The target is a Spiroplasma 4-methyl-5(B-hydroxyethyl)-thiazole monophosphate biosynthesis protein, or possibly one domain of it. The site is a patch of helix, strand and loop formed mostly by its C-terminal portion, and the binder is a 124-residue nanobody.

Target: MANVAVFLANGFEETEMVATVDVIRRAESKFKGSFPIVDLVSITDKIQVIGGHNITINADKTISEINFDNYDCFILPGGVPGVPNLMESEVLMKNLKEQASKDKVMAAICAAPQILGKLGLVDNVEVTHYPGSDEFLDKAVKKPHYRAIADGNIITGCSIGGALHFGLQIVDHFTSTEQMLEIQQSLVLNE

Starting nanobody: QVQLQESGGGLVQAGGSLRLSCTVSGRISSNRYMGWFRQAAGKGREFVAAMNWRIGSTYHTDSVKGRFTISKDSAKNTMYLQMNSLKPEDTAVYYCAHENGSLFLEIDEGYDNWGQGTQVTVSS

Predicted starting complex, target first:
Amino acid sequence: MANVAVFLANGFEETEMVATVDVIRRAESKFKGSFPIVDLVSITDKIQVIGGHNITINADKTISEINFDNYDCFILPGGVPGVPNLMESEVLMKNLKEQASKDKVMAAICAAPQILGKLGLVDNVEVTHYPGSDEFLDKAVKKPHYRAIADGNIITGCSIGGALHFGLQIVDHFTSTEQMLEIQQSLVLNE
Amino acid sequence: QVQLQESGGGLVQAGGSLRLSCTVSGRISSNRYMGWFRQAAGKGREFVAAMNWRIGSTYHTDSVKGRFTISKDSAKNTMYLQMNSLKPEDTAVYYCAHENGSLFLEIDEGYDNWGQGTQVTVSS
Repeated sequence: MANVAVFLANGFEETEMVATVDVIRRAESKFKGSFPIVDLVSITDKIQVIGGHNITINADKTISEINFDNYDCFILPGGVPGVPNLMESEVLMKNLKEQASKDKVMAAICAAPQILGKLGLVDNVEVTHYPGSDEFLDKAVKKPHYRAIADGNIITGCSIGGALHFGLQIVDHFTSTEQMLEIQQSLVLNE
Repeated sequence: QVQLQESGGGLVQAGGSLRLSCTVSGRISSNRYMGWFRQAAGKGREFVAAMNWRIGSTYHTDSVKGRFTISKDSAKNTMYLQMNSLKPEDTAVYYCAHENGSLFLEIDEGYDNWGQGTQVTVSS
């Protein structure tokens, strides 16, 4: 059981966010109570957030309306300028560092793993990331050929092509192996 | 990196029991799975069971549910497969393997390191 917050900045990667949330919400639909809250959280003062490819998403809340302590998992989508915009939010960065010290799960995809590096959360942690987007990841164990990796409370995904795998790693973390495999099968990934 | 060694195989009569061990040298990432596979003569390698190393959750293929139990001893860095109510159809070389992070637990391509295998022979 886990409450999930997904942080949206203008310029976020729409497909990464939607694919990840879709997988998690499939798990809640199939196994009621597994993810009772999955909130899309705008880091701005507006509910409408414009993605990097001009798809507008209505968030559920703004960052000023949430209590970070109520969540178990924090998800950072990729995208440019989405990732720089997330990094520039002092409120987000301060609260994520505080929540990481409480053993909460930090999940980041594409260019967003650099955020976890900047927060100092990935020393000797296995991570994947978008090729070339590895600023602040010098102390991580970089696995750039993986679609998604979980290591402790850190979950990372490579890019849009790994977004479904990234969502499955999050589901696996908070559910049972059998439940995760049922969701995986429903996605028809055929690898 | 990760090196795997199976032991505990042998000859047993139908209805008997064996416990296989898989000793792991090296680092297992805490969220990775360890798995057991088997290969009967003239057949492809097939999935038996897997365990998430961090949380200990397990998954068994239908043909062994209720008869085989996967477990671990974290202090010894060792995984076990307790095999009860053995049938001649369980005769195979048994392999342990380290999952590659893909979560494709039931196929060879989901694993990046393999042990050498241990023979289990169940006589009728």

Nothing here is measured in a lab: structures and outcomes alike are computed. Numbering is sequential along each chain.

## Trial 1: I55K

Ile55, in the binder's CDR2, has no consistent target contact. Predicted affinity following I55K turns out much higher. Lys55 forms a salt bridge with the target's Asp172, lies against it, and hydrogen-bonds to the backbone of Asp172 and Thr175. A long, positive side chain probably reaches acceptors that isoleucine cannot use. The binder's Arg54 also trades a bond to target His173 for contact with Gly152. I55K is kept.

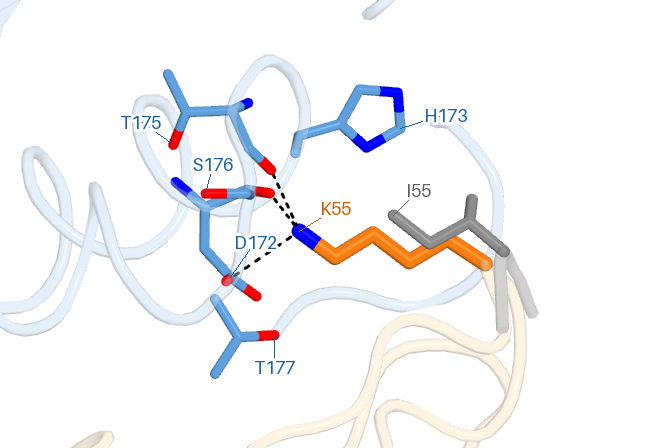
I55K near target Asp172 and Thr175, with the old side chain gray, the new one orange and target residues blue. Dashes in these pictures mark polar contacts in a single prediction; only those that persist from model to model count as bonds in the text.

## Trial 2: S29L, Y33K, G101Y

In CDR1, Ser29 hydrogen-bonds to target Glu126 and the Ala150 backbone, while Tyr33 bonds to and rests on Asp172 and Thr177. In CDR3, Gly101 bonds through its backbone to target Gln169. My read on the prediction: probably a large loss in affinity. No reliable pose emerges. Losing two polar contact points could explain this, but so could bulk at 101.

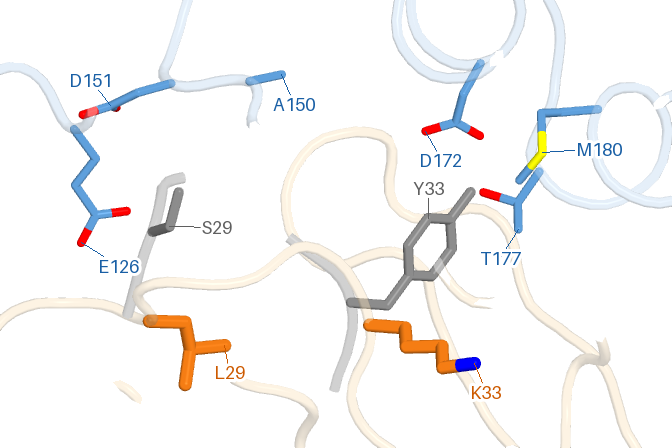
S29L and Y33K with target Glu126, Ala150, Asp172 and Thr177.

## Trial 3: R27Q, S102R

CDR1's Arg27 forms salt bridges with target Glu126 and Asp151; CDR3's Ser102 only grazes His165, Gln184 and Glu191. In short, the pair is predicted to be far worse. The model cannot place this binder confidently. Glutamine lacks the charge those bridges need, although Arg102 may contribute too.

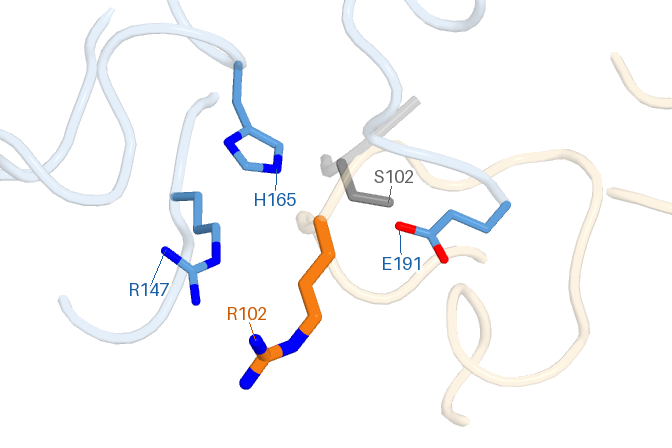
S102R with target Arg147, His165 and Glu191.

## Trial 4: L105V, D112N

Both positions are in CDR3, where Leu105 rests on target Leu181 and Asp112 hydrogen-bonds to Tyr146. According to the structural model, the pair sharply decreases binding. Val105 still meets target Leu181, but Asn112 only brushes Tyr146, and the binder's Asn31 stops packing against target Asp151. A shorter hydrophobic side chain and a lost bond are both plausible causes.

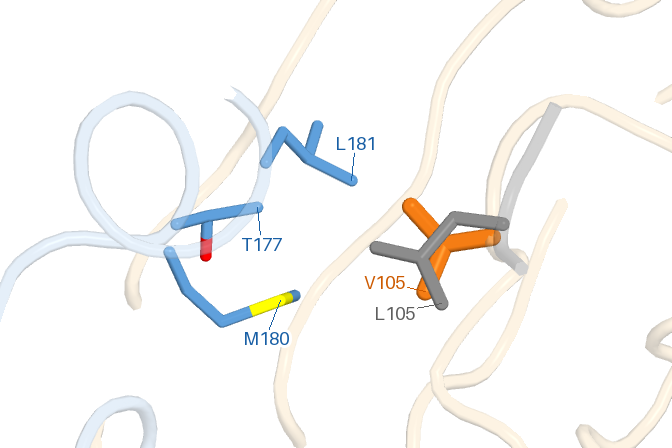
L105V with target Thr177, Met180 and Leu181.

## Trial 5: G101P

The binder's Gly101 offers only its backbone bond to target Gln169. G101P may, by the prediction, render the binder much less potent than the best design so far. No dependable pose results. Proline restricts the backbone, which may not suit this version of CDR3.

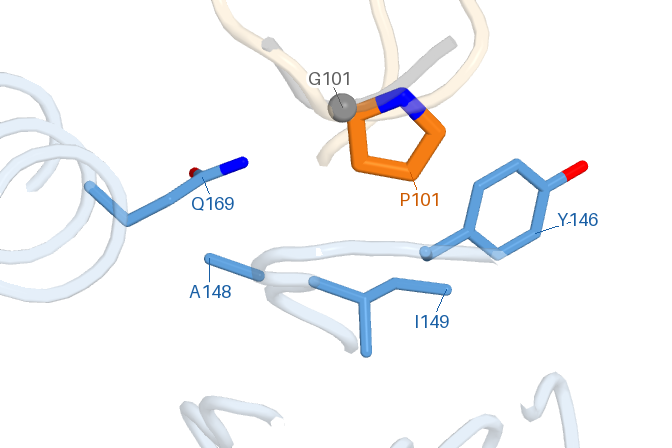
G101P with target Tyr146, Ile149 and Gln169.

## Trial 6: S29Y, N100W

The binder's Ser29 bonds to target Glu126 and Ala150, and CDR3's Asn100 skims Tyr146. What is modeled here is a pair of aromatic substitutions, and it appears to impair binding. Tyr29 lies against target Glu126 and Asp151 without serine's hydrogen bonds. Trp100 settles on target Tyr146, while the binder's Arg32 and Asp112 lose their bonds to it. The added packing seemingly fails to repay the lost polar contacts.

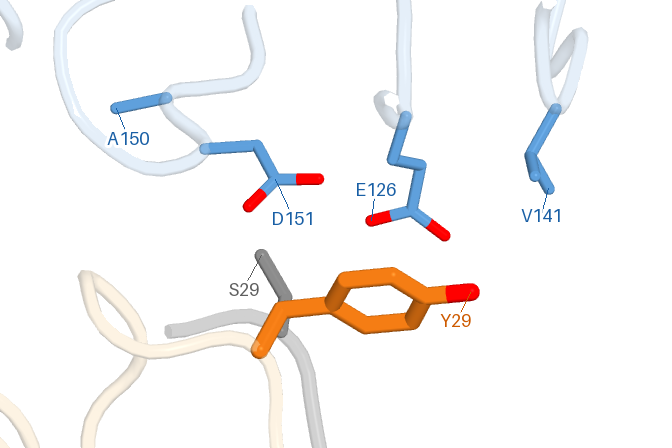
S29Y with target Glu126, Ala150 and Asp151.

## Trial 7: E106R

CDR3's Glu106 has no lasting contact with the target. Predicted affinity following E106R turns out much lower, and the pose becomes uncertain. The contacts do not explain why.

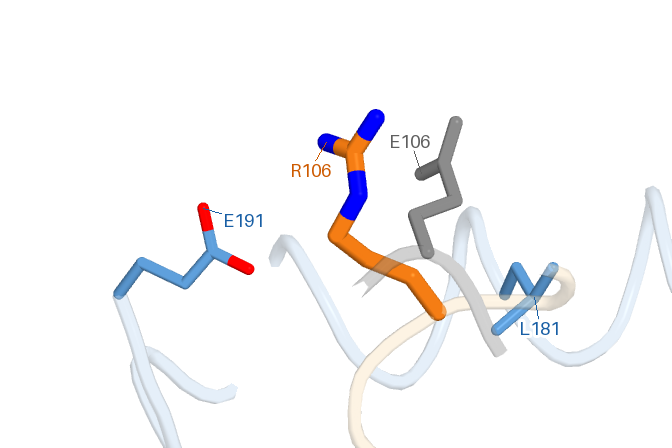
E106R with target Leu181 and Glu191.

## Trial 8: G101N, I107R

In CDR3, Gly101 has its backbone bond to target Gln169, and Ile107 scarcely reaches Glu191. My read on the model: probably a gain in affinity. Asn101 keeps that bond and adds packing against target Tyr146 and Ile149, while Arg107 hydrogen-bonds to the Glu191 backbone. The binder's Leu105 also reaches target Met180, and Ser57 gains a bond to the Thr177 backbone, though Arg32 leaves Tyr146. Filling space beside glycine and adding a polar contact could each help. Both substitutions are carried forward.

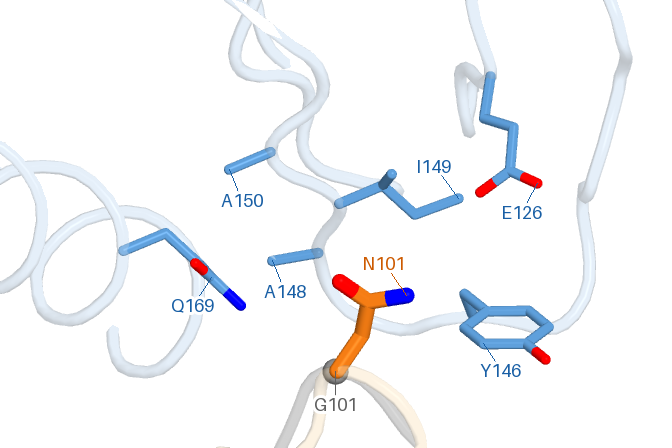
G101N with target Tyr146, Ile149 and Gln169.

## Trial 9: N100T

The binder's Asn100 makes only glancing contact with target Tyr146. In a word, the prediction for N100T is worse. Thr100 is similarly peripheral, but the binder's Leu105 loses target Met180. Branching near the backbone may shift CDR3, though the contacts offer little explanation.

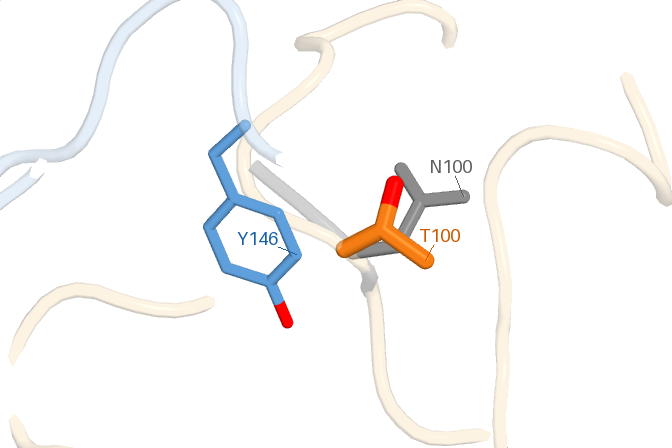
N100T with target Tyr146.

## Trial 10: R54G, E106R

CDR2's Arg54 lies against target Gly152 and hydrogen-bonds to Asn153; the binder's Glu106 has no regular partner. According to the structural model, the pair greatly decreases binding, leaving no convincing pose. Glycine removes the contacting side chain and may loosen CDR2, but E106R also fared badly alone, so the blame cannot be assigned.

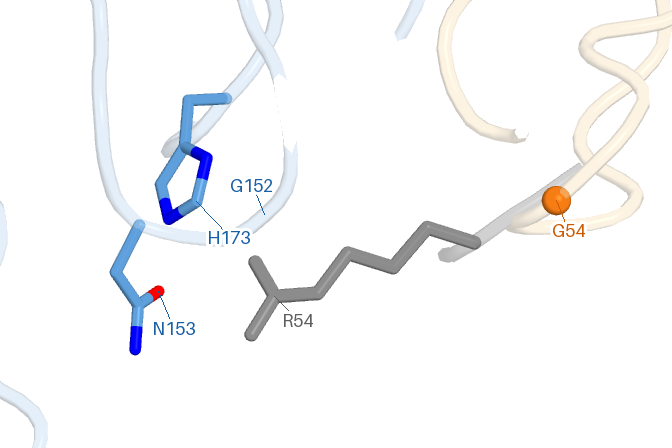
R54G with target Gly152, Asn153 and His173.

## Trial 11: N52K, N101P, F104N

CDR2's Asn52 bonds to target Asp172. In CDR3, Asn101 contacts target Tyr146, Ile149 and Gln169, and Phe104 covers Gln184, Leu189 and Glu191. These substitutions may leave the binder less potent in the model than the best design so far. Pro101 preserves its predecessor's contacts, but Asn104 gives up the phenyl ring's packing. Lys52 forms a salt bridge with target Asp172 as Lys55 loses its own. The lysines apparently compete, so the lost packing may go uncompensated.

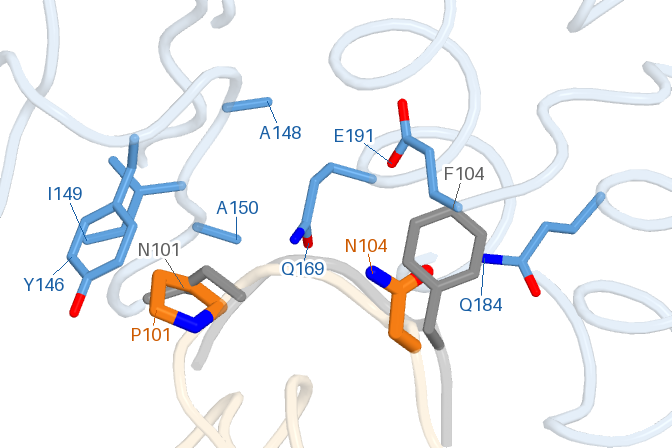
N101P and F104N with target Tyr146, Ile149, Gln169, Gln184 and Glu191.

## Trial 12: S57A, D112N

CDR2's Ser57 hydrogen-bonds to both the side chain and backbone of target Thr177; the binder's Asp112 now only grazes Tyr146. The modeled pair appears to impair binding severely. Ala57 loses both bonds, while Asn112 gains one to target Tyr146. The missing hydroxyl is a likely cause, yet both trials containing D112N fare very poorly, so it remains suspect.

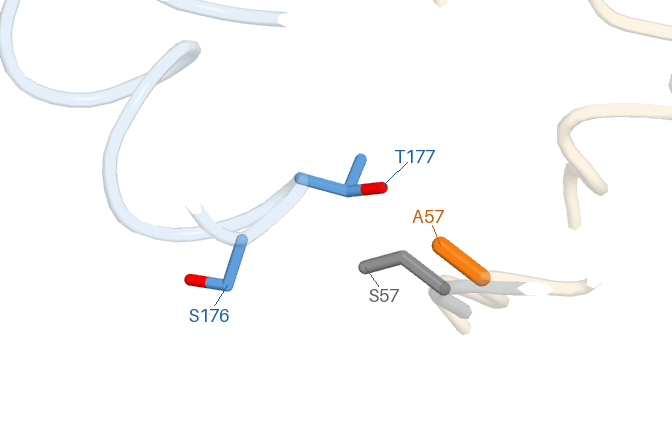
S57A with target Ser176 and Thr177.

## Trial 13: R54G, N101P, S102D

The binder's Arg54 contacts target Gly152 and Asn153, Asn101 meets Tyr146, Ile149 and Gln169, and Ser102 brushes Gln184. Predicted affinity following these substitutions turns out lower. The pose shifts: Pro101 lies against target His145 and Tyr146, and Asp102 forms a salt bridge with Arg147. Gly54 has no consistent partner, and the binder's Asn31 and Tyr33 lose target Gly152 and Thr177, respectively. New salt bridges, including others to target Glu178 and Lys143, seem not to offset those losses.

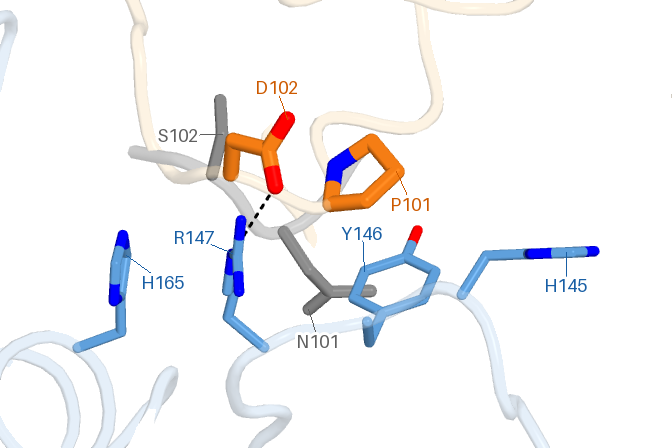
N101P and S102D with target His145, Tyr146, Arg147 and His165, the old binder laid onto the new pose.

## Trial 14: S29N, N101P, E106R

The binder's Ser29 now bonds only to the backbone of target Ala150. Its Asn101 contacts target Tyr146, Ile149 and Gln169, while Glu106 remains unengaged. My read on the prediction: probably a gain in affinity. Asn29 keeps the Ala150 bond, adds one to target Glu126, and packs against Glu126 and Asp151. Pro101 retains the existing contacts, and Arg106 just brushes target Leu181.

The amide at 29 offers the clearest explanation, but no variant isolates it. Pro101 and Arg106 each fared very badly in an earlier background, so their effects seem to depend on the surrounding sequence. All three are kept.

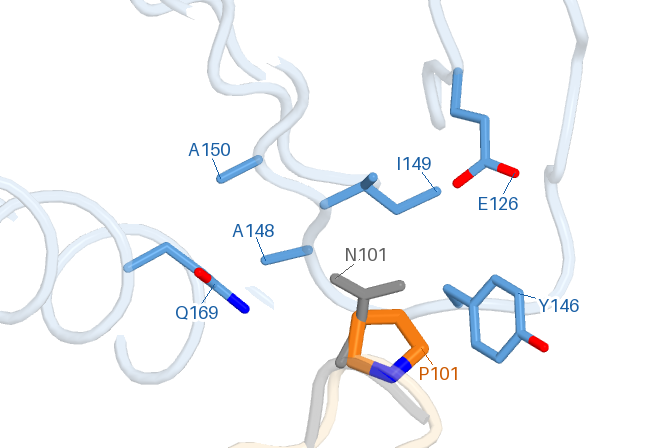
N101P with target Tyr146, Ile149 and Gln169.

## Trial 15: P101L

The binder's Pro101 rests on target Tyr146 and Ile149 and bonds through its backbone to Gln169. Summed up, P101L is predicted to be far worse. Leu101 keeps the packing but loses that bond, and the binder's Ser57 loses its bond to the backbone of target Thr177. The larger side chain may push the loop out of position.

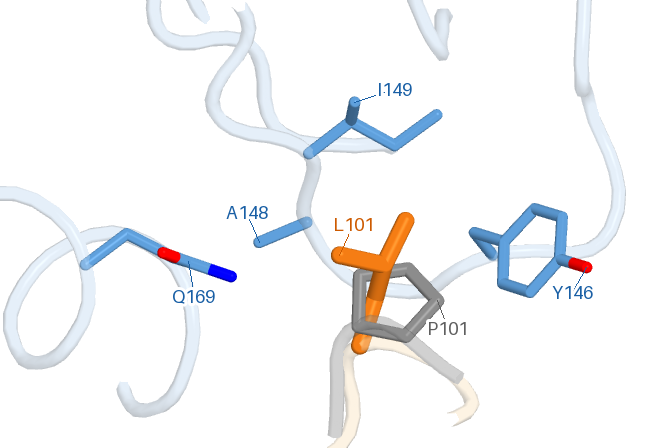
P101L with target Tyr146, Ile149 and Gln169.

## The resulting design

The best design overall comes from trial 14 and carries S29N, I55K, G101P, E106R and I107R. Its modeled interface is confident, and it is predicted to bind far better than the start.

Final nanobody: QVQLQESGGGLVQAGGSLRLSCTVSGRINSNRYMGWFRQAAGKGREFVAAMNWRKGSTYHTDSVKGRFTISKDSAKNTMYLQMNSLKPEDTAVYYCAHENPSLFLRRDEGYDNWGQGTQVTVSS

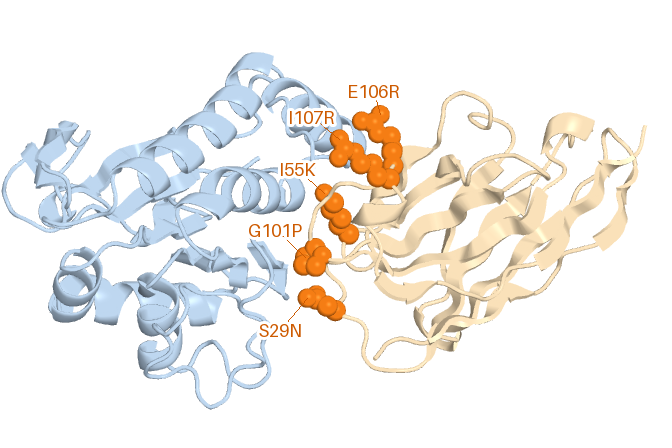
The final complex, with the target pale blue, the binder pale orange and side chains differing from the start as orange spheres.

## What this target wants

The predictions favor positive charges and hydrogen-bond donors facing the target's acidic residues. The clearest case is the binder's Lys55 at target Asp172. In CDR1, Arg27 and Arg32 pair with target Asp151 and Glu126, with a small polar residue such as asparagine favored at 29. The binder's Asn31 and Arg54 hold the target loop around Gly152, while Tyr33 and Ser57 supply hydroxyls to target Thr177.

Hydrophobic packing comes from the binder's Tyr59, Leu103, Phe104 and Leu105, against the target surface around Leu168, Met180, Leu181 and Leu189. At binder position 101, the models favor a compact residue that meets target Tyr146 and Ile149 while preserving the backbone bond to Gln169: asparagine or, in a suitable background, proline.

The predictions discourage leucine at 101 and threonine at 100. With less certainty, since these changes came in groups, they also disfavor bulk at 29, a competing lysine at 52, neutralizing Arg27 or Asp112, and trimming Arg54, Ser57, Phe104 or Leu105. Proline at 101 and arginine at 106 are favored only together with the other final substitutions.